Interviewer: How does a small helical binder grip a surface that mixes oily side chains, which favor burial, with charged ones, which need water or a partner? Here that surface belongs to ubiquitinyl hydrolase 1 from Protostomia.

The target sequence is: MRPDGNCFFRAFTFAYLESLLTDKQEFKRFKEIASKTKDDLVALGFSQFTIEDFHDTFMDVLGKIEQGMAVEDLLSIFNDQGSSDYIVVYMRLITSGYLQKEEAFFSNFVEGGRTVKEFCHQEVEPMYKESDHIHVIALTLALGVGVRVQYMDRGEGGHVNNHDFPEDKTPRIHLLYRPGHYDILY

The 66-residue starting binder is: DDEIEELLLKILKALLKEFGEDNREEVFKEFAAAVDFFEHIFEDEEDEELMIAFLQRKAKRLKKRR

Structure prediction before any mutation:
């Protein structure tokens, strides 16, 4: 399997959208949040001309979910590189936007003497940049969606280290992490 | 390369024609921002193809809605 720094964003988004196929109340909550993300990004200085196509494509997927799409159709979207890359770009933008909106909090976690904006520009927005805890925290807070990441430690003890993001929210989604790979746990 | 630059110029001309003279400066600004965005987001040659597809879709959508 080729290295792909998009793995968290792709796995998280597929798992979450899949869960919405059978949860109409959560779908309603999420649709409201998603519908506002474009305006939030424009307010931060992103060009509406540029980002609206990504936003509209994402909202089109939500429209199909609302109409009762099958999980096989959702999987087809995510197996198509162009379609899933379009979704990943937008998830990275949402993450970047939240980090910048909450700069006062996140500035304490940005390494190397960079501003939050510099970090977003260098490590969040570019495709294929690997995700770290800060990416996971920001996206989960931005969407109001809890995730449990189970880190496999291949050491002598065979321990699995669980981290919930955010810490105080019951995780909706369970992901298994290996270096470079996220798998969905059901 | 020269083919990509020619295609980008063709897309820009289509956008300028669609939005008219009163919006020329804004169209230049938005086009440049879109190109800068994709160059920022996609750092290798394979990802430039997605930028071209994006801009082509934008030009086609604008022509239809004229």
């Amino acid at each position: 399997m080729r290295p792909d720094g998009n793995c968290f964003f792709r796995a998280f988004t597929f798992a979450y959208l899949e869960s919405l196929l059978t949860d109409k109340q959560e779908f309603k909550r999420f649709k409201e949040i998603a519908s506002k993300t474009k305006d939030d990004l424009v307010a931060l200085g992103f060009s509406q001309f540029t980002i609206e196509d990504f936003h509209d494509t994402f909202m089109d997927v939500l429209g199909k979910i609302e109409q009762g799409m099958a999980v096989e159709d959702l999987l087809s979207i995510f197996n198509d590189q162009g379609s899933s890359d379009y979704i990943v770009v937008y998830m990275r933008l949402i993450t970047s936007g939240y980090l910048q909106k909450e700069e006062a909090f996140f500035s304490n976690f940005v390494e190397g003497g960079r501003t939050v904006k510099e970090f977003c520009h260098q490590e969040v927005e570019p495709m294929y940049k690997e995700s770290d805890h800060i990416h996971v925290i920001a996206l989960t807070l931005a969407l109001g969606v809890g995730v449990r990441v189970q880190y496999m430690d291949r050491g002598e003890g065979g321990h699995v280290n669980n981290h919930d993001f955010p810490e105080d929210k019951t995780p909706r989604i369970h992901l298994l992490y290996r270096p470079g790979h996220y798998d969905i746990l059901y | 390369d020269d083919e990509i630059e020619e295609l980008l110029l063709k897309i820009l001309k289509a956008l300028l024609k669609e939005f008219g003279e009163d919006n020329r400066e804004e169209v230049f600004k938005e086009f440049a921002a879109a190109v800068d965005f994709f160059e920022h987001i996609f750092e290798d040659e394979e990802d430039e193809e997605l930028m071209i597809a994006f801009l082509q879709r934008k030009a086609k959508r604008l022509k239809k809605r004229r």

Designer: Every structure and binding effect here comes from computation, not measurement. Each trial mutates the incumbent, the best binder so far.

Interviewer: The starting binder has no reliable pose, hence no defined contacts. Is H40R in helix 2, with F54V in helix 3, a predicted downgrade?

Designer: No, an upgrade, and the new incumbent. Arg40 lies against target His121 and forms a salt bridge with Glu125, while Val54 meets target Phe54 and Tyr86. The charge pair may anchor the pose, but neither mutation is isolated.

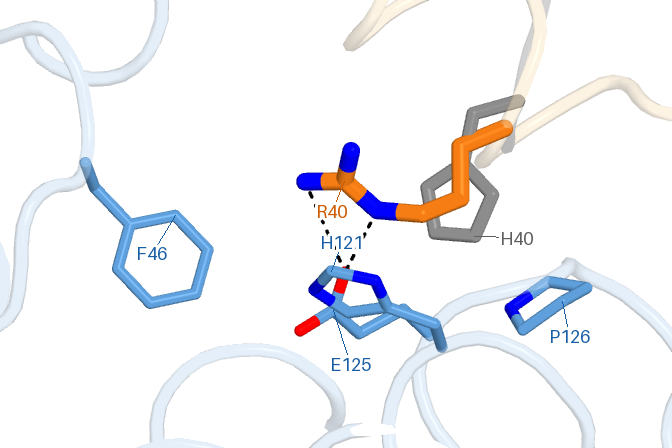
H40R near target Phe46, His121, Glu125 and Pro126, with the old side chain gray, the new orange and target residues blue. Each close-up shows one of several predicted models, with close polar atoms joined by dashes; the text follows the consensus of the predictions, so the two can differ.

Interviewer: Leu15 in helix 1 and Leu62 in helix 3 both touch target Phe49. With L15W and L62Y, is modelled binding more or less avid?

Designer: Far less avid, with no dependable pose. Two bulky rings may overcrowd Phe49.

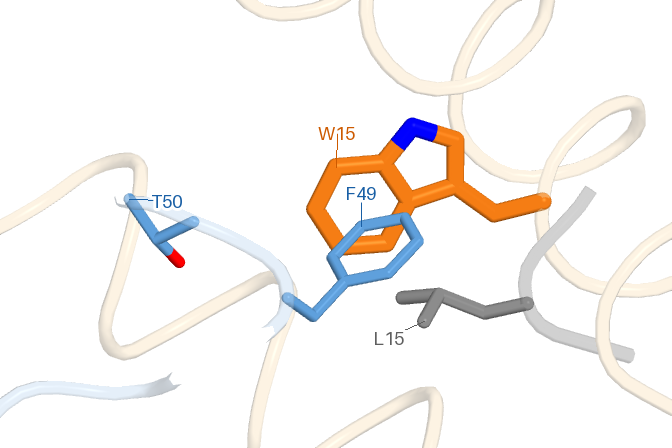
L15W laid onto the earlier pose, beside target Phe49 and Thr50.

Interviewer: Arg40 pairs with target Glu125, and Arg57 rests on target Tyr86. Should R40L with R57Y hold the target more firmly?

Designer: No, much less firmly in the prediction, and the pose becomes uncertain. Leucine cannot form the salt bridge, though Tyr57 could share the blame.

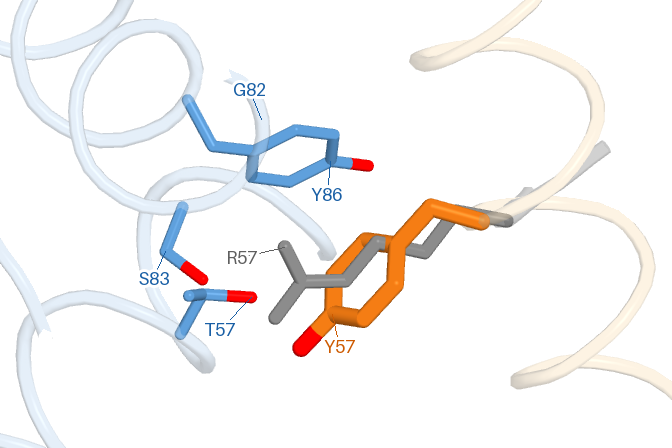
R57Y near target Thr57, Gly82, Ser83 and Tyr86.

Interviewer: Phe37 in helix 2 touches target Phe46, Thr50, Ile51, Phe54 and Leu93. Summarise the computed consequence of F37W.

Designer: Essentially unaltered binding, so the incumbent stays. Tryptophan keeps Thr50, Phe54 and Leu93 but loses the others. Extra bulk apparently buys nothing.

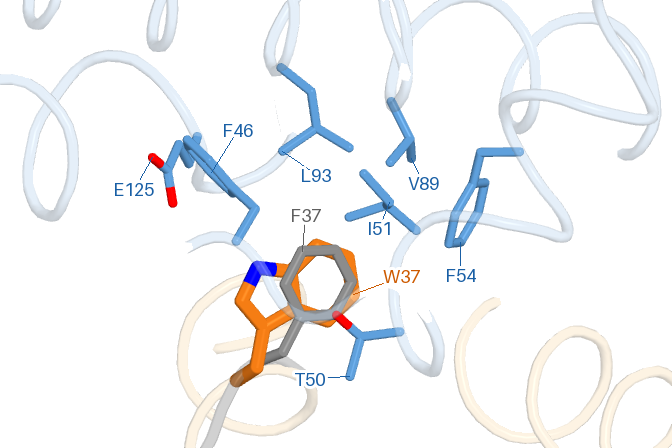
F37W among target Phe46, Thr50, Ile51, Phe54, Val89, Leu93 and Glu125.

Interviewer: Is R57K alone, changing the residue on target Tyr86, a predicted downgrade?

Designer: No, a lateral move, and it is not kept. Lysine still leans on Tyr86 and hydrogen-bonds to target Thr57, so either long, positive side chain seems to serve.

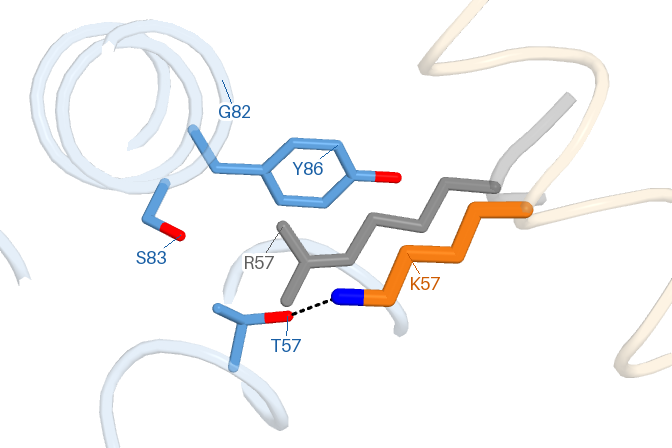
R57K near target Thr57, Gly82, Ser83 and Tyr86.

Interviewer: Loop residue Glu43 touches target Pro126 and pairs with Lys129; Val54 meets target Phe54 and Tyr86. Is E43A with V54F expected to bind more or less avidly?

Designer: More avidly, and both carry forward. Ala43 makes no lasting contact, but the restored phenylalanine adds target Asp85 and Val89 to valine's partners. Fuller packing plausibly outweighs the lost salt bridge, though the mutations come together.

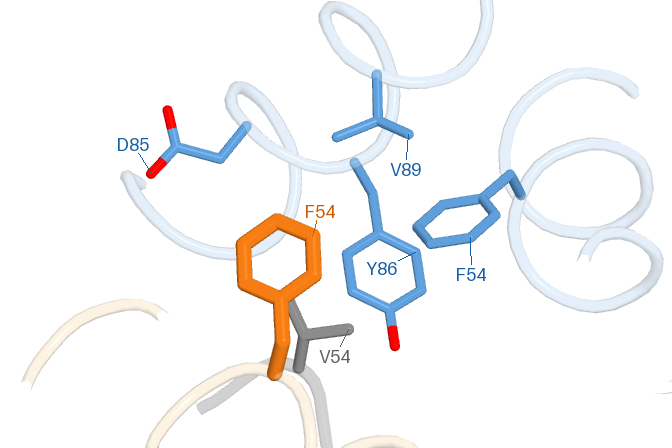
V54F beside target Phe54, Asp85, Tyr86 and Val89.

Interviewer: Ile41 in helix 2 touches target Val89 and Glu125, with a backbone-to-backbone hydrogen bond to Met127. Loop residue Asp44 pairs with target Arg2. Does I41K with D44S give a firmer modelled hold?

Designer: No, a far weaker one, without a trustworthy pose. Burying a charge beside Val89 could be costly, as could losing the Arg2 pairing.

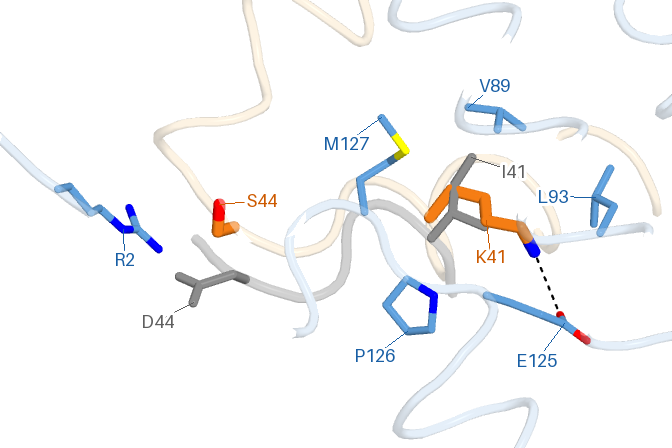
I41K and D44S near target Arg2, Val89, Leu93, Glu125, Pro126 and Met127.

Interviewer: Asp47 in helix 3 also pairs with target Arg2, and Arg57 rests on Tyr86. What is the predicted consequence of D47Y with R57K?

Designer: Reduced binding. The pose shifts, neither new residue keeps a steady contact, and binder Glu46 loses its Arg2 bridge too. R57K was neutral on the previous incumbent, so suspicion falls on removing Asp47's charge.

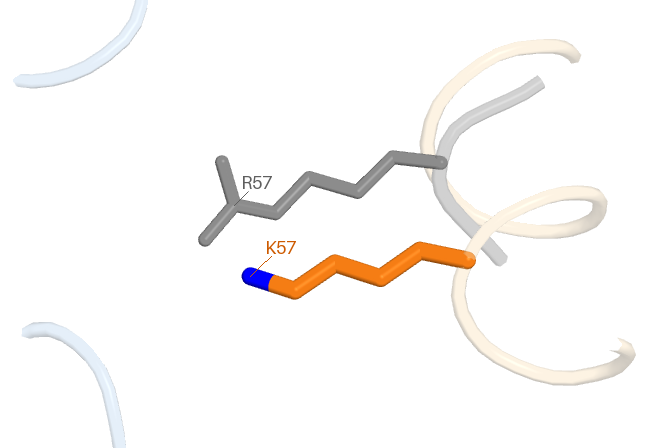
R57K with the old binder laid onto the new pose, no target residue being close enough to draw.

Interviewer: Next come F37Y, D44L, F54L and R65H. The two phenylalanines cover the target's oily patch around Phe54, Asp44 pairs with Arg2, and Arg65 with Glu52. Is this a computed downgrade?

Designer: Yes, a large one. Both salt bridges vanish, Tyr37 loses target Phe54, and Leu54 loses Asp85 and Val89. Thinner packing and lost charge pairs may both contribute.

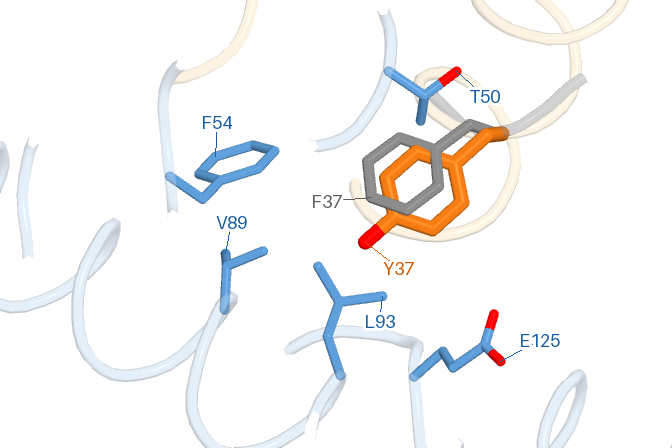
F37Y near target Thr50, Phe54, Val89, Leu93 and Glu125.

Interviewer: I41A alone trims the side chain touching target Val89 and Glu125. Is predicted binding more or less avid?

Designer: Far less avid. The backbone bond to Met127 survives, but the side-chain packing disappears. Isoleucine's nonpolar bulk seems essential, and the hydrogen bond insufficient.

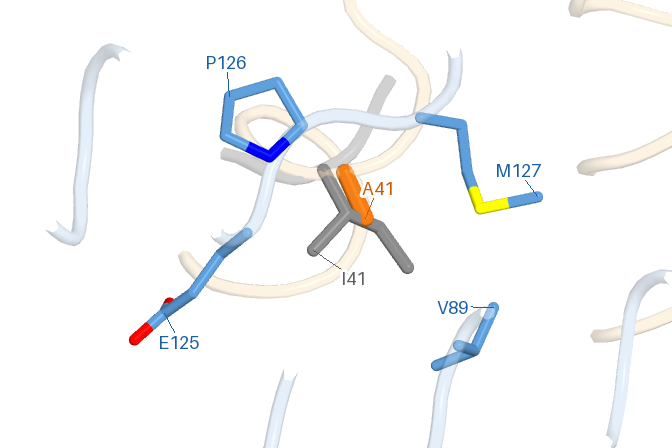
I41A beside target Val89, Glu125, Pro126 and Met127.

Interviewer: L15K alters the leucine on target Phe49. Is the target expected to be held more firmly?

Designer: No, about as firmly, and the incumbent stands. Lysine still touches Phe49, probably through its carbon chain while its charge stays in water.

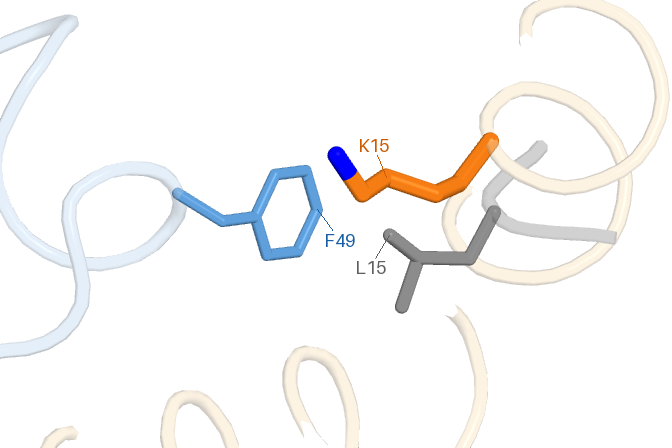
L15K beside target Phe49.

Interviewer: Ala33 in helix 2 grazes target Ser47 and Thr50; Phe37 contacts Thr50, Phe54 and Leu93. Summarise the modelled effect of A33Q with F37I.

Designer: Reduced binding. Gln33 only brushes Ser47, while Ile37 meets Phe46, Ser47 and Thr50 but loses Phe54 and Leu93. Shorter reach might matter, though either mutation could be responsible.

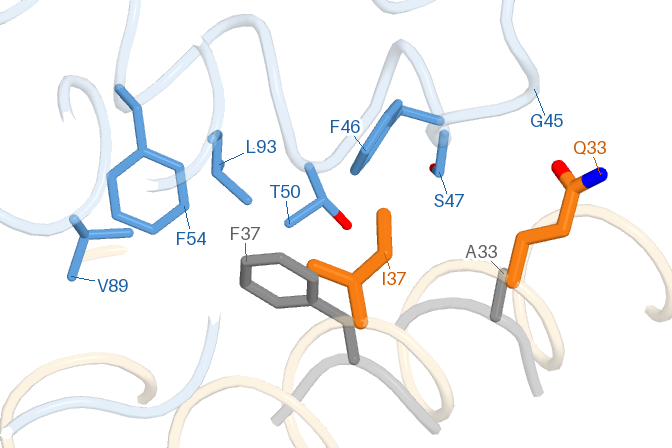
F37I and A33Q near target Gly45, Phe46, Ser47, Thr50, Phe54, Val89 and Leu93.

Interviewer: D44S alone replaces an aspartate paired with target Arg2. Is that a predicted downgrade?

Designer: No, an upgrade, and the new incumbent. Serine hardly reaches Arg2, so the contacts do not explain the gain. It does implicate Lys41 in the earlier I41K and D44S result.

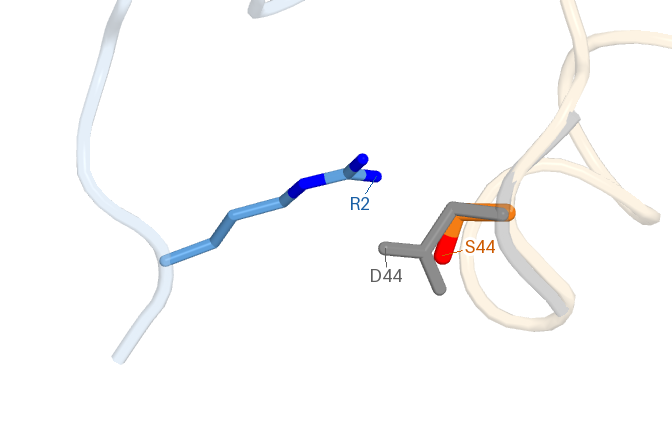
D44S beside target Arg2.

Interviewer: Leu15 touches target Phe49, while in helix 3 Leu50 touches Met127, Arg57 touches Tyr86 and Arg65 pairs with Glu52. With L15F, L50P, R57E and R65K, is computed binding more or less avid?

Designer: Far less avid. All four lose steady contact, and binder Glu46 and Asp47 release Arg2. Proline may distort the helix, and Glu57 brings negative charge toward an acidic surface.

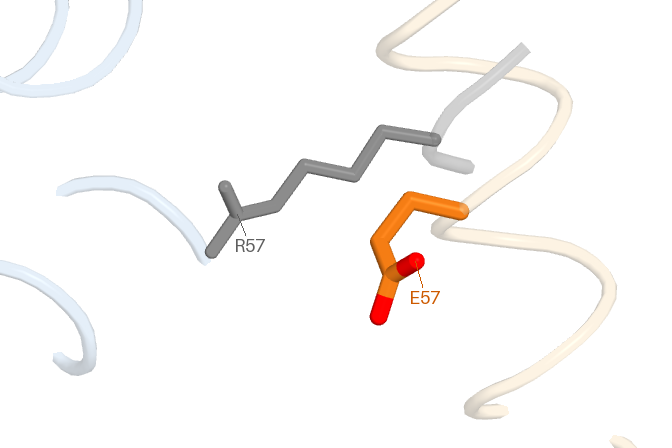
R57E with the old binder laid onto the new pose, where no target residue is near enough to draw.

Interviewer: Leu50 sits on target Met127, and Arg61 in helix 3 lies against Asp53, forming a salt bridge. Do L50M and R61K firm up the predicted hold?

Designer: No, they weaken it greatly. Met50 moves to target Asp85 and Tyr86, while binder Phe54 loses Asp85 and Val89. Lys61 keeps the bridge without the packing. Either rearrangement could be the cost.

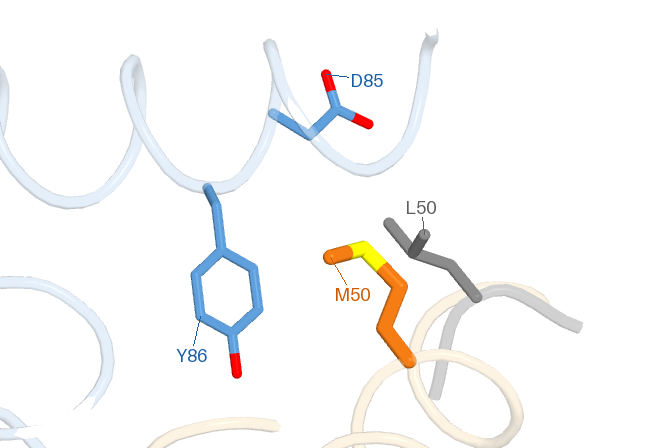
L50M near target Asp85 and Tyr86, with the old binder laid onto the new pose.

Interviewer: Binder Phe54 contacts target Phe54, Asp85, Tyr86 and Val89, and Leu62 touches Phe49. What is the expected consequence of F54Y with L62M?

Designer: Sharply reduced binding. Tyr54 hydrogen-bonds to target Thr50's backbone but loses Asp85 and Val89, and Met62 leaves Phe49. The new polar contact apparently cannot repay the lost packing.

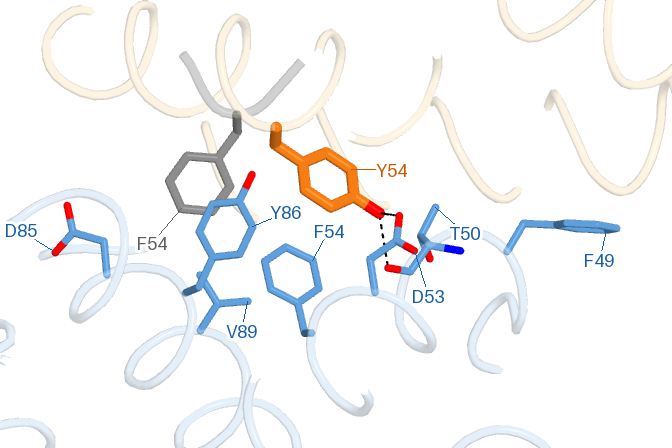
F54Y among target Phe49, Thr50, Asp53, Phe54, Asp85, Tyr86 and Val89.

Interviewer: Leu15 touches target Phe49, Phe37 touches Thr50, Phe54 and Leu93, Phe38 has no stable partner, and Leu50 touches Met127. Is L15Q with F37L, F38I and L50M a predicted downgrade?

Designer: No, a large upgrade, and all four are kept. Gln15 retains Phe49, Leu37 meets Phe46 and Thr50, Ile38 reaches Thr50, and Met50 spans Asp85, Met127 and Tyr128. Binder Ile41 and Phe42 take over target Leu93 and Phe54, and Ala34's backbone bonds to Thr50. Smaller side chains may let helix 2 settle closer, but no single mutation earns the credit. L50M's mixed showing suggests that its neighbors matter.

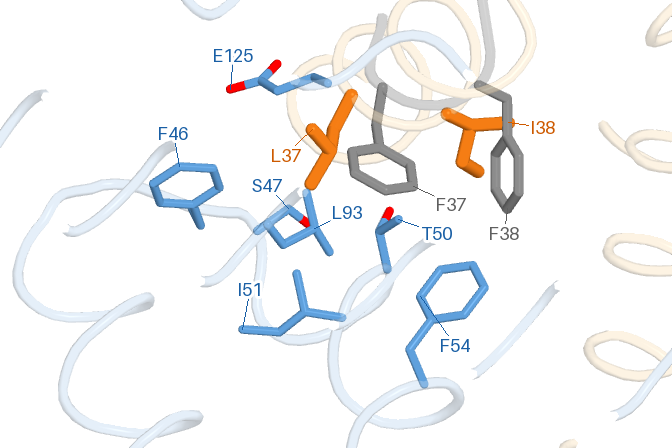
F37L and F38I near target Phe46, Ser47, Thr50, Ile51, Phe54, Leu93 and Glu125.

Interviewer: Which design is best overall?

Designer: That one, predicted to bind far better than the start, with a confident interface: DDEIEELLLKILKAQLKEFGEDNREEVFKEFAAAVDLIERIFASEEDEEMMIAFLQRKAKRLKKRR

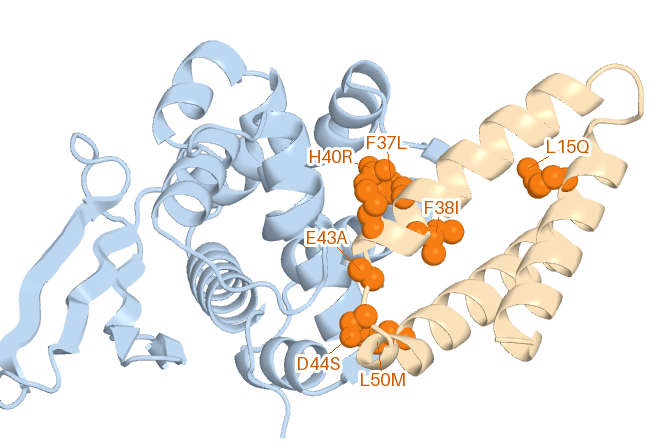
The final complex, with the target pale blue, the binder pale orange and side chains differing from the start as orange spheres.

Interviewer: What does this target want from a binder?

Designer: The predictions favor a nonpolar center. The clearest case is binder Ile41, against target Val89 and Leu93, with its backbone bonded to Met127. They also favor Phe54 against target Phe54 and Tyr86, aliphatic residues at 37 and 38 over Thr50, and Phe42 and Met50 on Met127. Binder Ile11 and Leu62 flank target Phe49, while position 15 tolerates a long polar side chain.

Around that center, they favor complementary charges: binder Arg40 for target Glu125, Lys58, Arg61 and Arg65 for Glu52, Asp53 and Asp56, and Glu46 and Asp47 for Arg2. Position 57 suits arginine or lysine over Tyr86, and position 44 does better with serine than aspartate.

They argue against shrinking or charging position 41. Less certainly, because the mutations come in groups, they disfavor large rings crowding target Phe49, proline in helix 3, tyrosine at 54, and removing the charge at 40 or 47.